Side chain by side chain: a minibinder for a COQ10 START domain protein

The target is a coenzyme Q-binding protein COQ10 START domain-containing protein from Alphaproteobacteria.

Target sequence: MLKKTLTKNVYDCKVDDLLNVVADVKSYADFIPFCSDTAIFNKFVSQELEYFSARISINFKFAVENFETKVAVNRKLNTISITGTTKPFKSLIAEWSFFEQDNFCEVTFSLQASFNSFLKEKLVSISFEKIALKIIKAFESRAKVYNLKCL

Starting binder: QDDEAFAIFWSLADKLEDKFEKFQESPSADNLESLEEALREFKEWVERYLRYSPKSDIGGEVRRIVDEFFELVRERYRARRRRRRRRRRRR

This is the structural model for those sequences.
Amino acid sequence: MLKKTLTKNVYDCKVDDLLNVVADVKSYADFIPFCSDTAIFNKFVSQELEYFSARISINFKFAVENFETKVAVNRKLNTISITGTTKPFKSLIAEWSFFEQDNFCEVTFSLQASFNSFLKEKLVSISFEKIALKIIKAFESRAKVYNLKCL
Amino acid sequence: QDDEAFAIFWSLADKLEDKFEKFQESPSADNLESLEEALREFKEWVERYLRYSPKSDIGGEVRRIVDEFFELVRERYRARRRRRRRRRRRR
């Protein structure tokens, strides 16, 4: 089981803006490194809770992977939970939490992954921390662009 | 280069593990030969990459990972041979 948890302060950004950027899975192909396509289905919204499934396509050079996730957005608690059990993952768990501060949003991102393949899990382990860092930075950068458009 | 090497290693890992799975399900001489051939191909690619990029951290780590997998294969093969011998002796 590969695990990484990152906490980062994102300045000049409100929790709702960051949460909305992370929850907007259909746009991931626009800014997430190596994400080539997404599809959203089985969406259900009740009050401050939103659930959906997503199919994510990753193209990294000629390495192509597709997997499915279930997403739970909790706007009352300001959390996003993402889980997946389709190949190449034996288990994928990503958890976001957002906490409003006076001048910034405190973002906690937790990424956990295990793979059906011993070799693939070892390959990913070489760069797992760098992968987690790239993910949080991509969302931070997207949120800043998003905020500039709203000004 | 490291991104391209990672993609190649990803593809070779798929091939190697497919052959390993087939050998585990059906431990024939043909399936063992196919597995060993895939393992040799992976090792040759790693050694060629390291000649090109001798200071590559990813190349050194992948060599270690492939060697660990090769030892896993050897242990599984020896365990199957010992179980076959025990069955014959009990007969």

Every structure and outcome here comes from a model's prediction rather than an experiment.

Q: Would glutamate in place of Asp3, methionine in place of Ala7 and valine in place of Phe69 strengthen the binder's grip?

A: No, predicted binding stays roughly where it is, so the starting design remains the template, the best design so far. In the binder's first helix, Glu3 leaves the target's Phe60 for Phe34 and a salt bridge with Lys134. Met7 trades the target's Lys61 and Phe62 for Phe34, Ile58, Phe60 and Ala63. In the third helix, Val69 loses the phenylalanine's hold on the target's Phe118 and Leu119. Gains and losses may cancel.

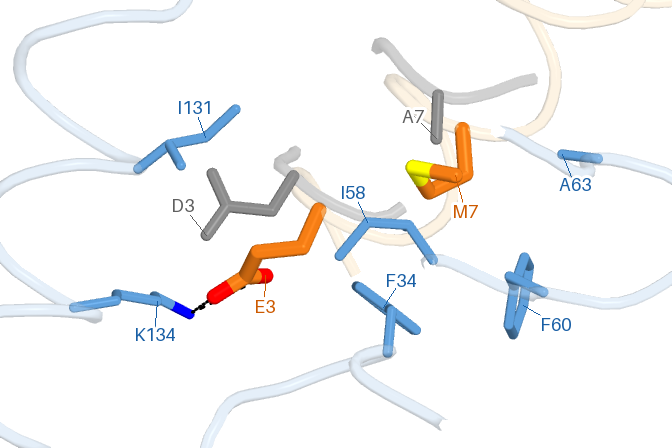
Methionine in place of Ala7 and glutamate in place of Asp3 near the target's Phe34, Phe60 and Lys134, with old side chains gray, new ones orange and target residues blue. Throughout, dashed lines are the polar contacts of just the one model drawn; some don't hold up in repeat predictions, and the text doesn't count them.

Q: Do histidine in place of Glu4 and glutamate in place of Phe6 help or hurt?

A: They hurt predicted binding badly, and the model finds no reliable way to dock this variant. In the template, Glu4 only grazes the target's Lys61, while Phe6 lies against its Phe60 and Leu123. Putting a charge into that oily patch is the likelier problem, though the changes are not tested separately.

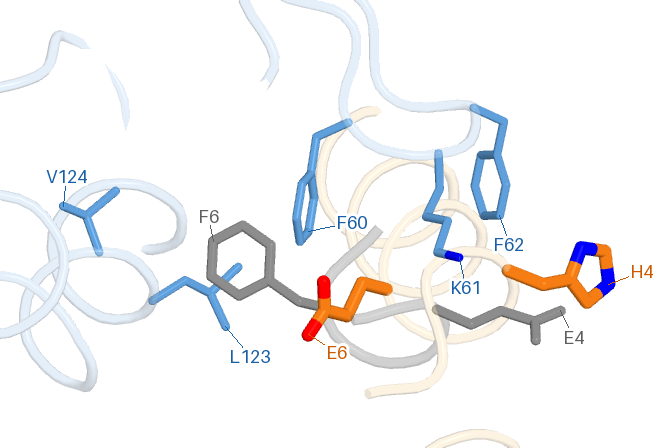
Glutamate in place of Phe6 and histidine in place of Glu4, overlaid on the template's pose near the target's Phe60, Lys61 and Leu123.

Q: Suppose we swap in leucine in place of Ile8 and tryptophan in place of Phe69. Is that an upgrade?

A: No, the prediction is more of a wash, and the template stays. Leu8 meets the target's Phe62 just as isoleucine does. Trp69 keeps the target's Leu119 but lets go of Phe118, so the larger ring brings no evident benefit.

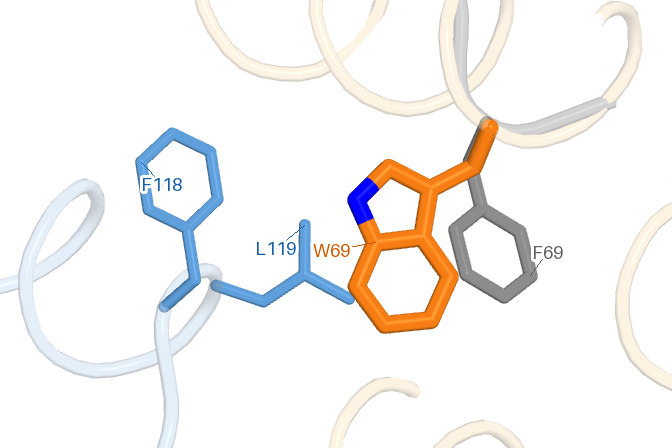
Tryptophan in place of Phe69 beside the target's Phe118 and Leu119.

Q: Could you tell me whether glycine in place of Glu4 and phenylalanine in place of Leu16 improve affinity?

A: No, predicted affinity drops. Gly4 gives up a faint touch on the target's Lys61, and Phe16 sits against the same target residue as leucine, Leu119. These contacts explain little. Glycine tends to loosen helices, so it may unsettle the start of the binder's first one.

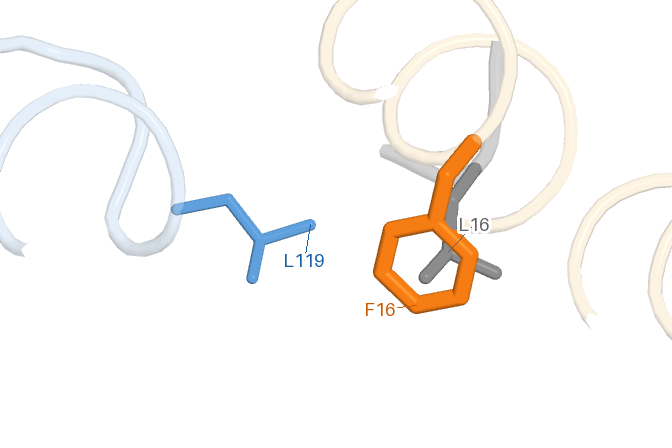
Phenylalanine in place of Leu16 beside the target's Leu119.

Q: Where does a variant with glutamate in place of Asp14 and proline in place of Glu17 land relative to the template?

A: Below it, in the prediction. Glu14 keeps the salt bridge to the target's Lys120, along with an uncomfortable closeness to its negatively charged Glu65. The binder's Glu17 hydrogen-bonds to the target's Ser117 and the backbone of Phe118 and Leu119, whereas Pro17 merely rests against Ser117. Losing those bonds, and putting proline in a helix, plausibly accounts for the decline.

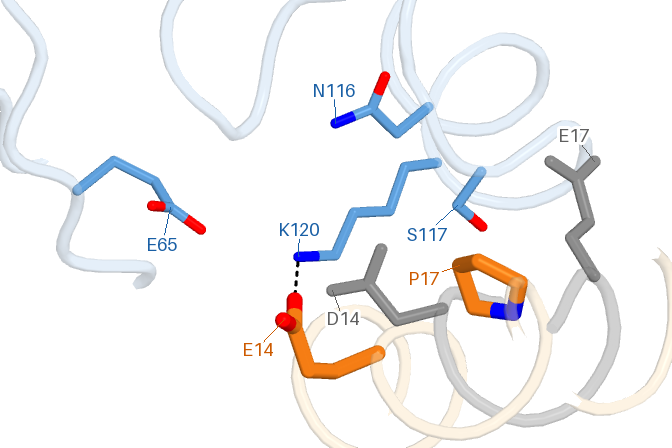
Proline in place of Glu17 and glutamate in place of Asp14 near the target's Glu65, Ser117 and Lys120.

Q: Should leucine in place of Phe6, with valine in place of Ala7, count as a downgrade or an upgrade?

A: A predicted downgrade. Leu6 loses the target's Phe60 and only brushes Leu123 and Ser127. Val7 shifts from the target's Lys61 and Phe62 to Phe60 and Ala63. Leucine is hydrophobic too, so position 6 may need the reach and flat face of a ring, although valine, a poor helix former, could share the blame.

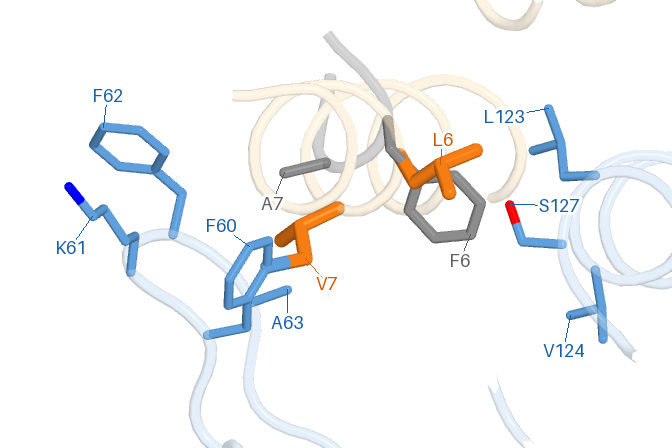
Leucine in place of Phe6 and valine in place of Ala7 near the target's Phe60, Ala63 and Leu123.

Q: Would serine in place of Ala13 and leucine in place of Ile65 tighten the grip?

A: No, computed binding holds about level, and neither change is kept. Ala13 rests on the target's Leu119, which Ser13 only skims. In the third helix, Leu65 stays against the target's Lys122 and exchanges Ile126 for Leu119, one greasy neighbor for another.

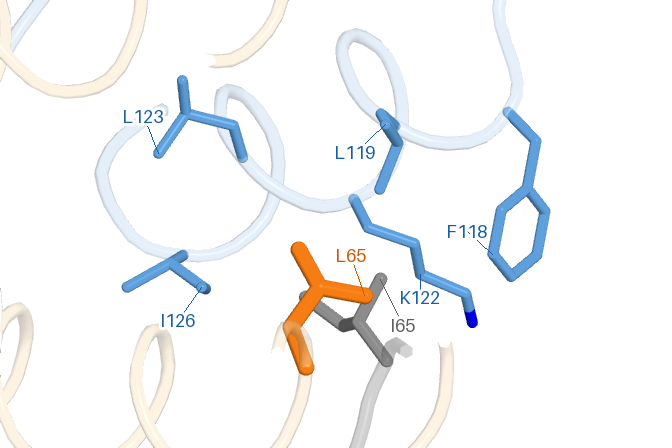
Leucine in place of Ile65 among the target's Leu119, Lys122 and Ile126.

Q: Do tyrosine in place of Phe6 and leucine in place of Phe9 help or hurt?

A: They hurt, according to the model. Tyr6 preserves the contacts with the target's Phe60 and Leu123 and adds hydrogen bonds to the backbone of Leu123 and Val124. Leu9, however, hardly reaches the target's Leu123, which Phe9 covers. The lost packing may outweigh the new bonds, or the hydroxyl may be costly to bury.

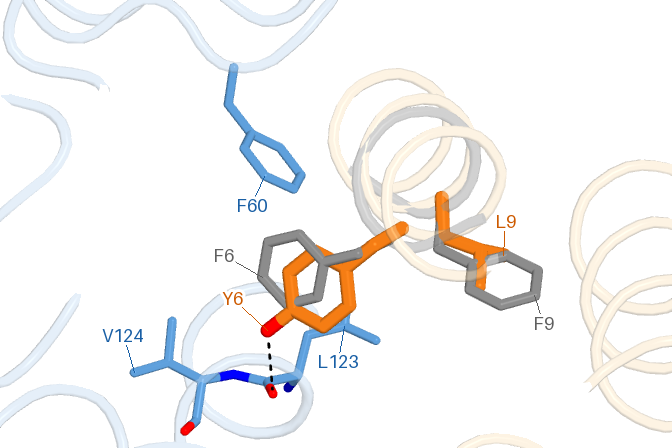
Tyrosine in place of Phe6 and leucine in place of Phe9 near the target's Phe60, Leu123 and Val124.

Q: Suppose we try tyrosine in place of Leu32 and alanine in place of Ile65. Is that an upgrade?

A: Yes, a predicted upgrade, and this variant becomes the template. Position 32, in the second helix, has no lasting target contact either way. Ala65 keeps the target's Lys122 and trades Ile126 for Phe118. The binder's Trp10 gains the target's Pro88 and Leu123, while its Ala13 and Leu16 leave Leu119. A smaller residue at 65 may let the helices settle differently, but an effect of Tyr32 on the fold cannot be excluded.

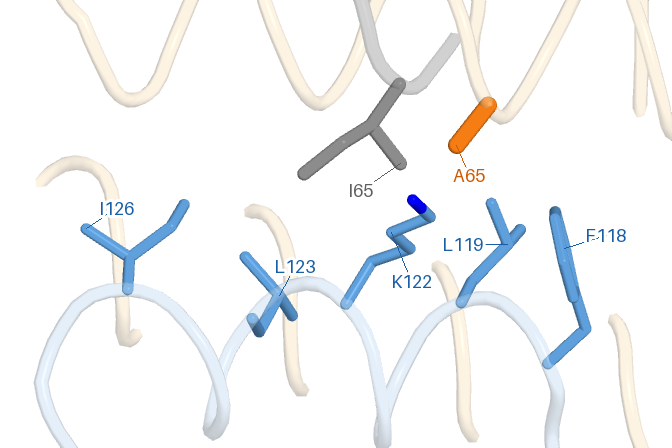
Alanine in place of Ile65 near the target's Phe118, Lys122 and Ile126.

Q: Could you tell me whether serine in place of Asp14, arginine in place of Glu44 and phenylalanine in place of Ile58 improve affinity?

A: Yes, predicted affinity improves greatly, and all three changes enter the template. Ser14 replaces the salt bridge to the target's Lys120 with a hydrogen bond and removes the negative charge near its Glu65. Phe58, in the third helix, offers a broader surface to the same target residues, Leu123 and Ile126. Arg44, like the glutamate it replaces, makes no stable target contact.

Elsewhere, the binder's Asp3 leaves the target's Phe60 and pairs with Lys134, and its Phe6 extends to the target's Ser127 and Ile131. Less repulsion and fuller packing are both plausible causes, and no single change can claim the credit.

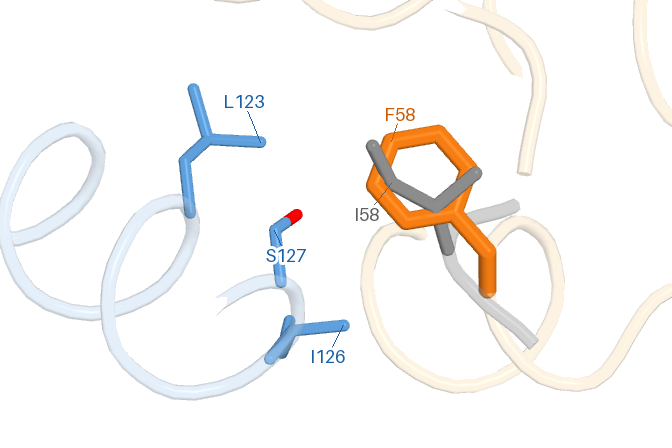
Phenylalanine in place of Ile58 beside the target's Leu123, Ile126 and Ser127.

Q: Where does a variant with serine in place of Ala7 and tyrosine in place of Glu68 land?

A: On par with the template in the prediction, so it is set aside. Ser7 touches the target's Phe60 as alanine does, and Tyr68 touches its Phe118 as glutamate does. Neither new hydroxyl finds a hydrogen-bonding partner on the target.

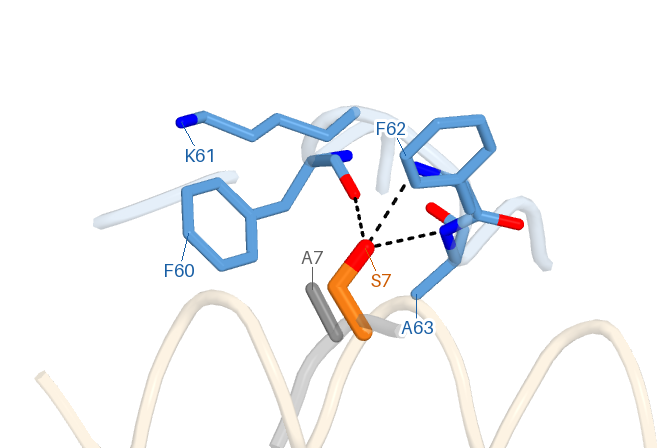
Serine in place of Ala7 beside the target's Phe60 and Phe62.

Q: Should lysine in place of Gln1, arginine in place of Phe9 and arginine in place of Glu68 count as a downgrade or an upgrade?

A: A large predicted downgrade. Position 1 stays clear of the target. Arg9 still meets the target's Leu123, but brings a charge to a hydrophobic spot, and Arg68 loses the contact with its Phe118. All three changes also add positive charge opposite a lysine-rich target helix, which may compound the problem.

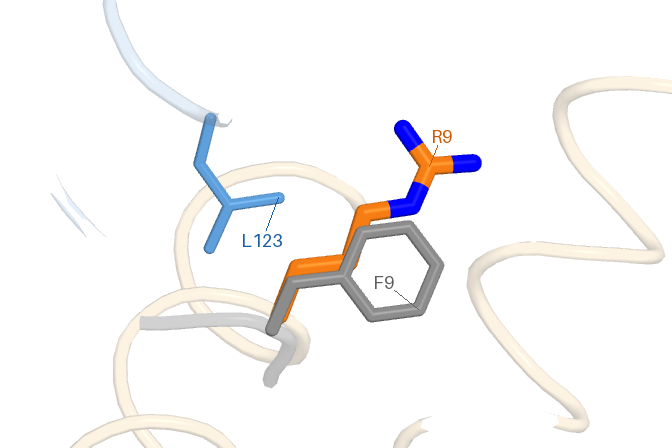
Arginine in place of Phe9 beside the target's Leu123.

Q: Would aspartate in place of Glu4 and asparagine in place of Glu61 strengthen the grip?

A: No, modelled binding is about the same, and the template stands. Asp4 grazes the target's Lys61 just as glutamate does, and the binder's Asn61 still leans on the target's Ile126. That contact apparently needs no charge.

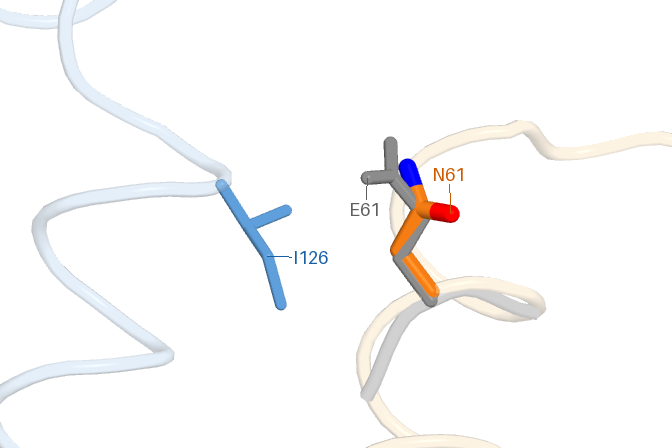
Asparagine in place of Glu61 beside the target's Ile126.

Q: Do leucine in place of Glu4, valine in place of Phe6 and tyrosine in place of Phe69 help or hurt?

A: They hurt predicted binding. Leu4 picks up the target's Phe62, and Tyr69 retains its Phe118 and Leu119. But Val6 reaches only the target's Phe60, abandoning Leu123, Ser127 and Ile131, and the binder's Asp3 loses its salt bridge to the target's Lys134. Shrinking position 6 seems the likeliest cause.

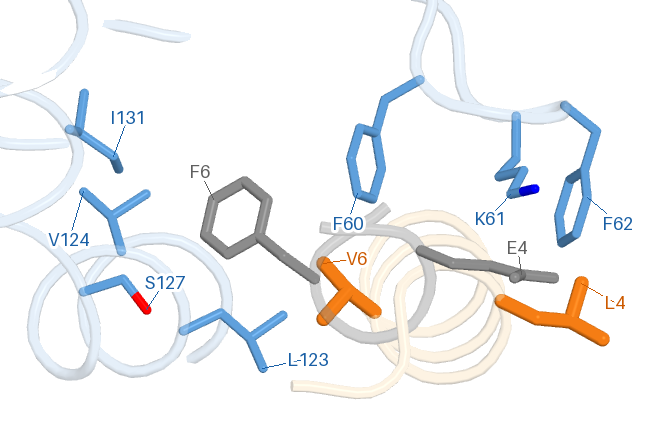
Valine in place of Phe6 and leucine in place of Glu4 near the target's Phe60, Phe62, Leu123 and Ile131.

Q: Suppose we put serine in place of Ala7 and glutamine in place of Glu17. Is that an upgrade?

A: Yes, the model favors it, and both changes are kept. Ser7 stays on the target's Phe60 and now also meets Phe62, hydrogen-bonding to its backbone. Gln17 remains against the target's Ser117 and exchanges the template's salt bridge to Lys120 for a hydrogen bond to the backbone of Asn116. Ser7 brings no gain when paired with Tyr68, which hints that Gln17 matters, but the serine's hydrogen bond is also absent in that variant, so the two may cooperate.

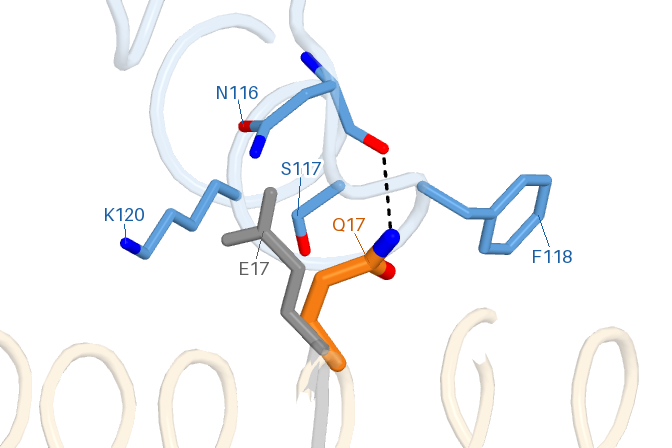
Glutamine in place of Glu17 near the target's Asn116, Ser117 and Lys120.

This last variant is the best overall, with a confidently modelled interface and far better predicted binding than the start. It carries Ser7, Ser14, Gln17, Tyr32, Arg44, Phe58 and Ala65.

Final binder: QDDEAFSIFWSLASKLQDKFEKFQESPSADNYESLEEALREFKRWVERYLRYSPKSDFGGEVRRAVDEFFELVRERYRARRRRRRRRRRRR

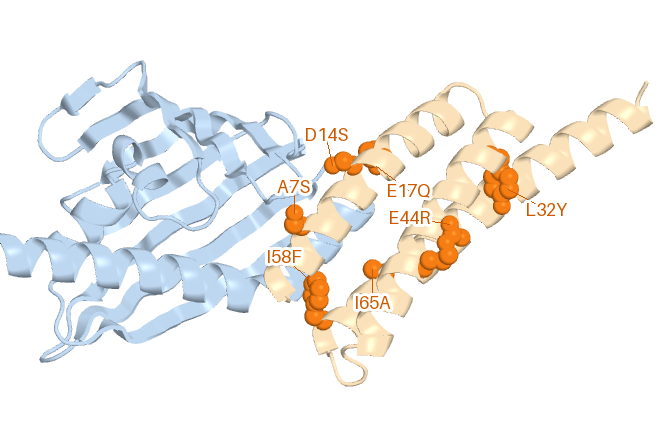
The final complex, with the target pale blue, the binder pale orange and side chains that differ from the start as orange spheres.

So what does this target want? The predictions favor a hydrophobic center supplied by the binder's first and third helices. Phe6, Phe9, Trp10, Phe58 and Val62 surround the target's Leu123, with Phe6 and Trp10 also meeting its Phe60. Trp10, which is never varied, hydrogen-bonds to the target's Glu65 as well. The binder's Leu16 and Phe69 cover the target's Leu119, though position 69 appears fairly tolerant, and a small alanine serves at binder position 65.

Around that center, the favored designs use neutral hydrogen-bonding side chains: Ser7 for the backbone of the target's Phe62, Ser14 for its Lys120 and Gln17 for the backbone of its Asn116. At the rim, the binder's acidic Asp3, Glu4 and Glu68 pair with the target's Lys134, Lys61 and Lys122, respectively.

The predictions argue against replacing Phe6 or Phe9, especially with a charged residue, against glycine or proline in the first helix, and against an acid at position 14, close to the target's Glu65. Because every variant combines changes, these preferences are inferences from the pattern as a whole.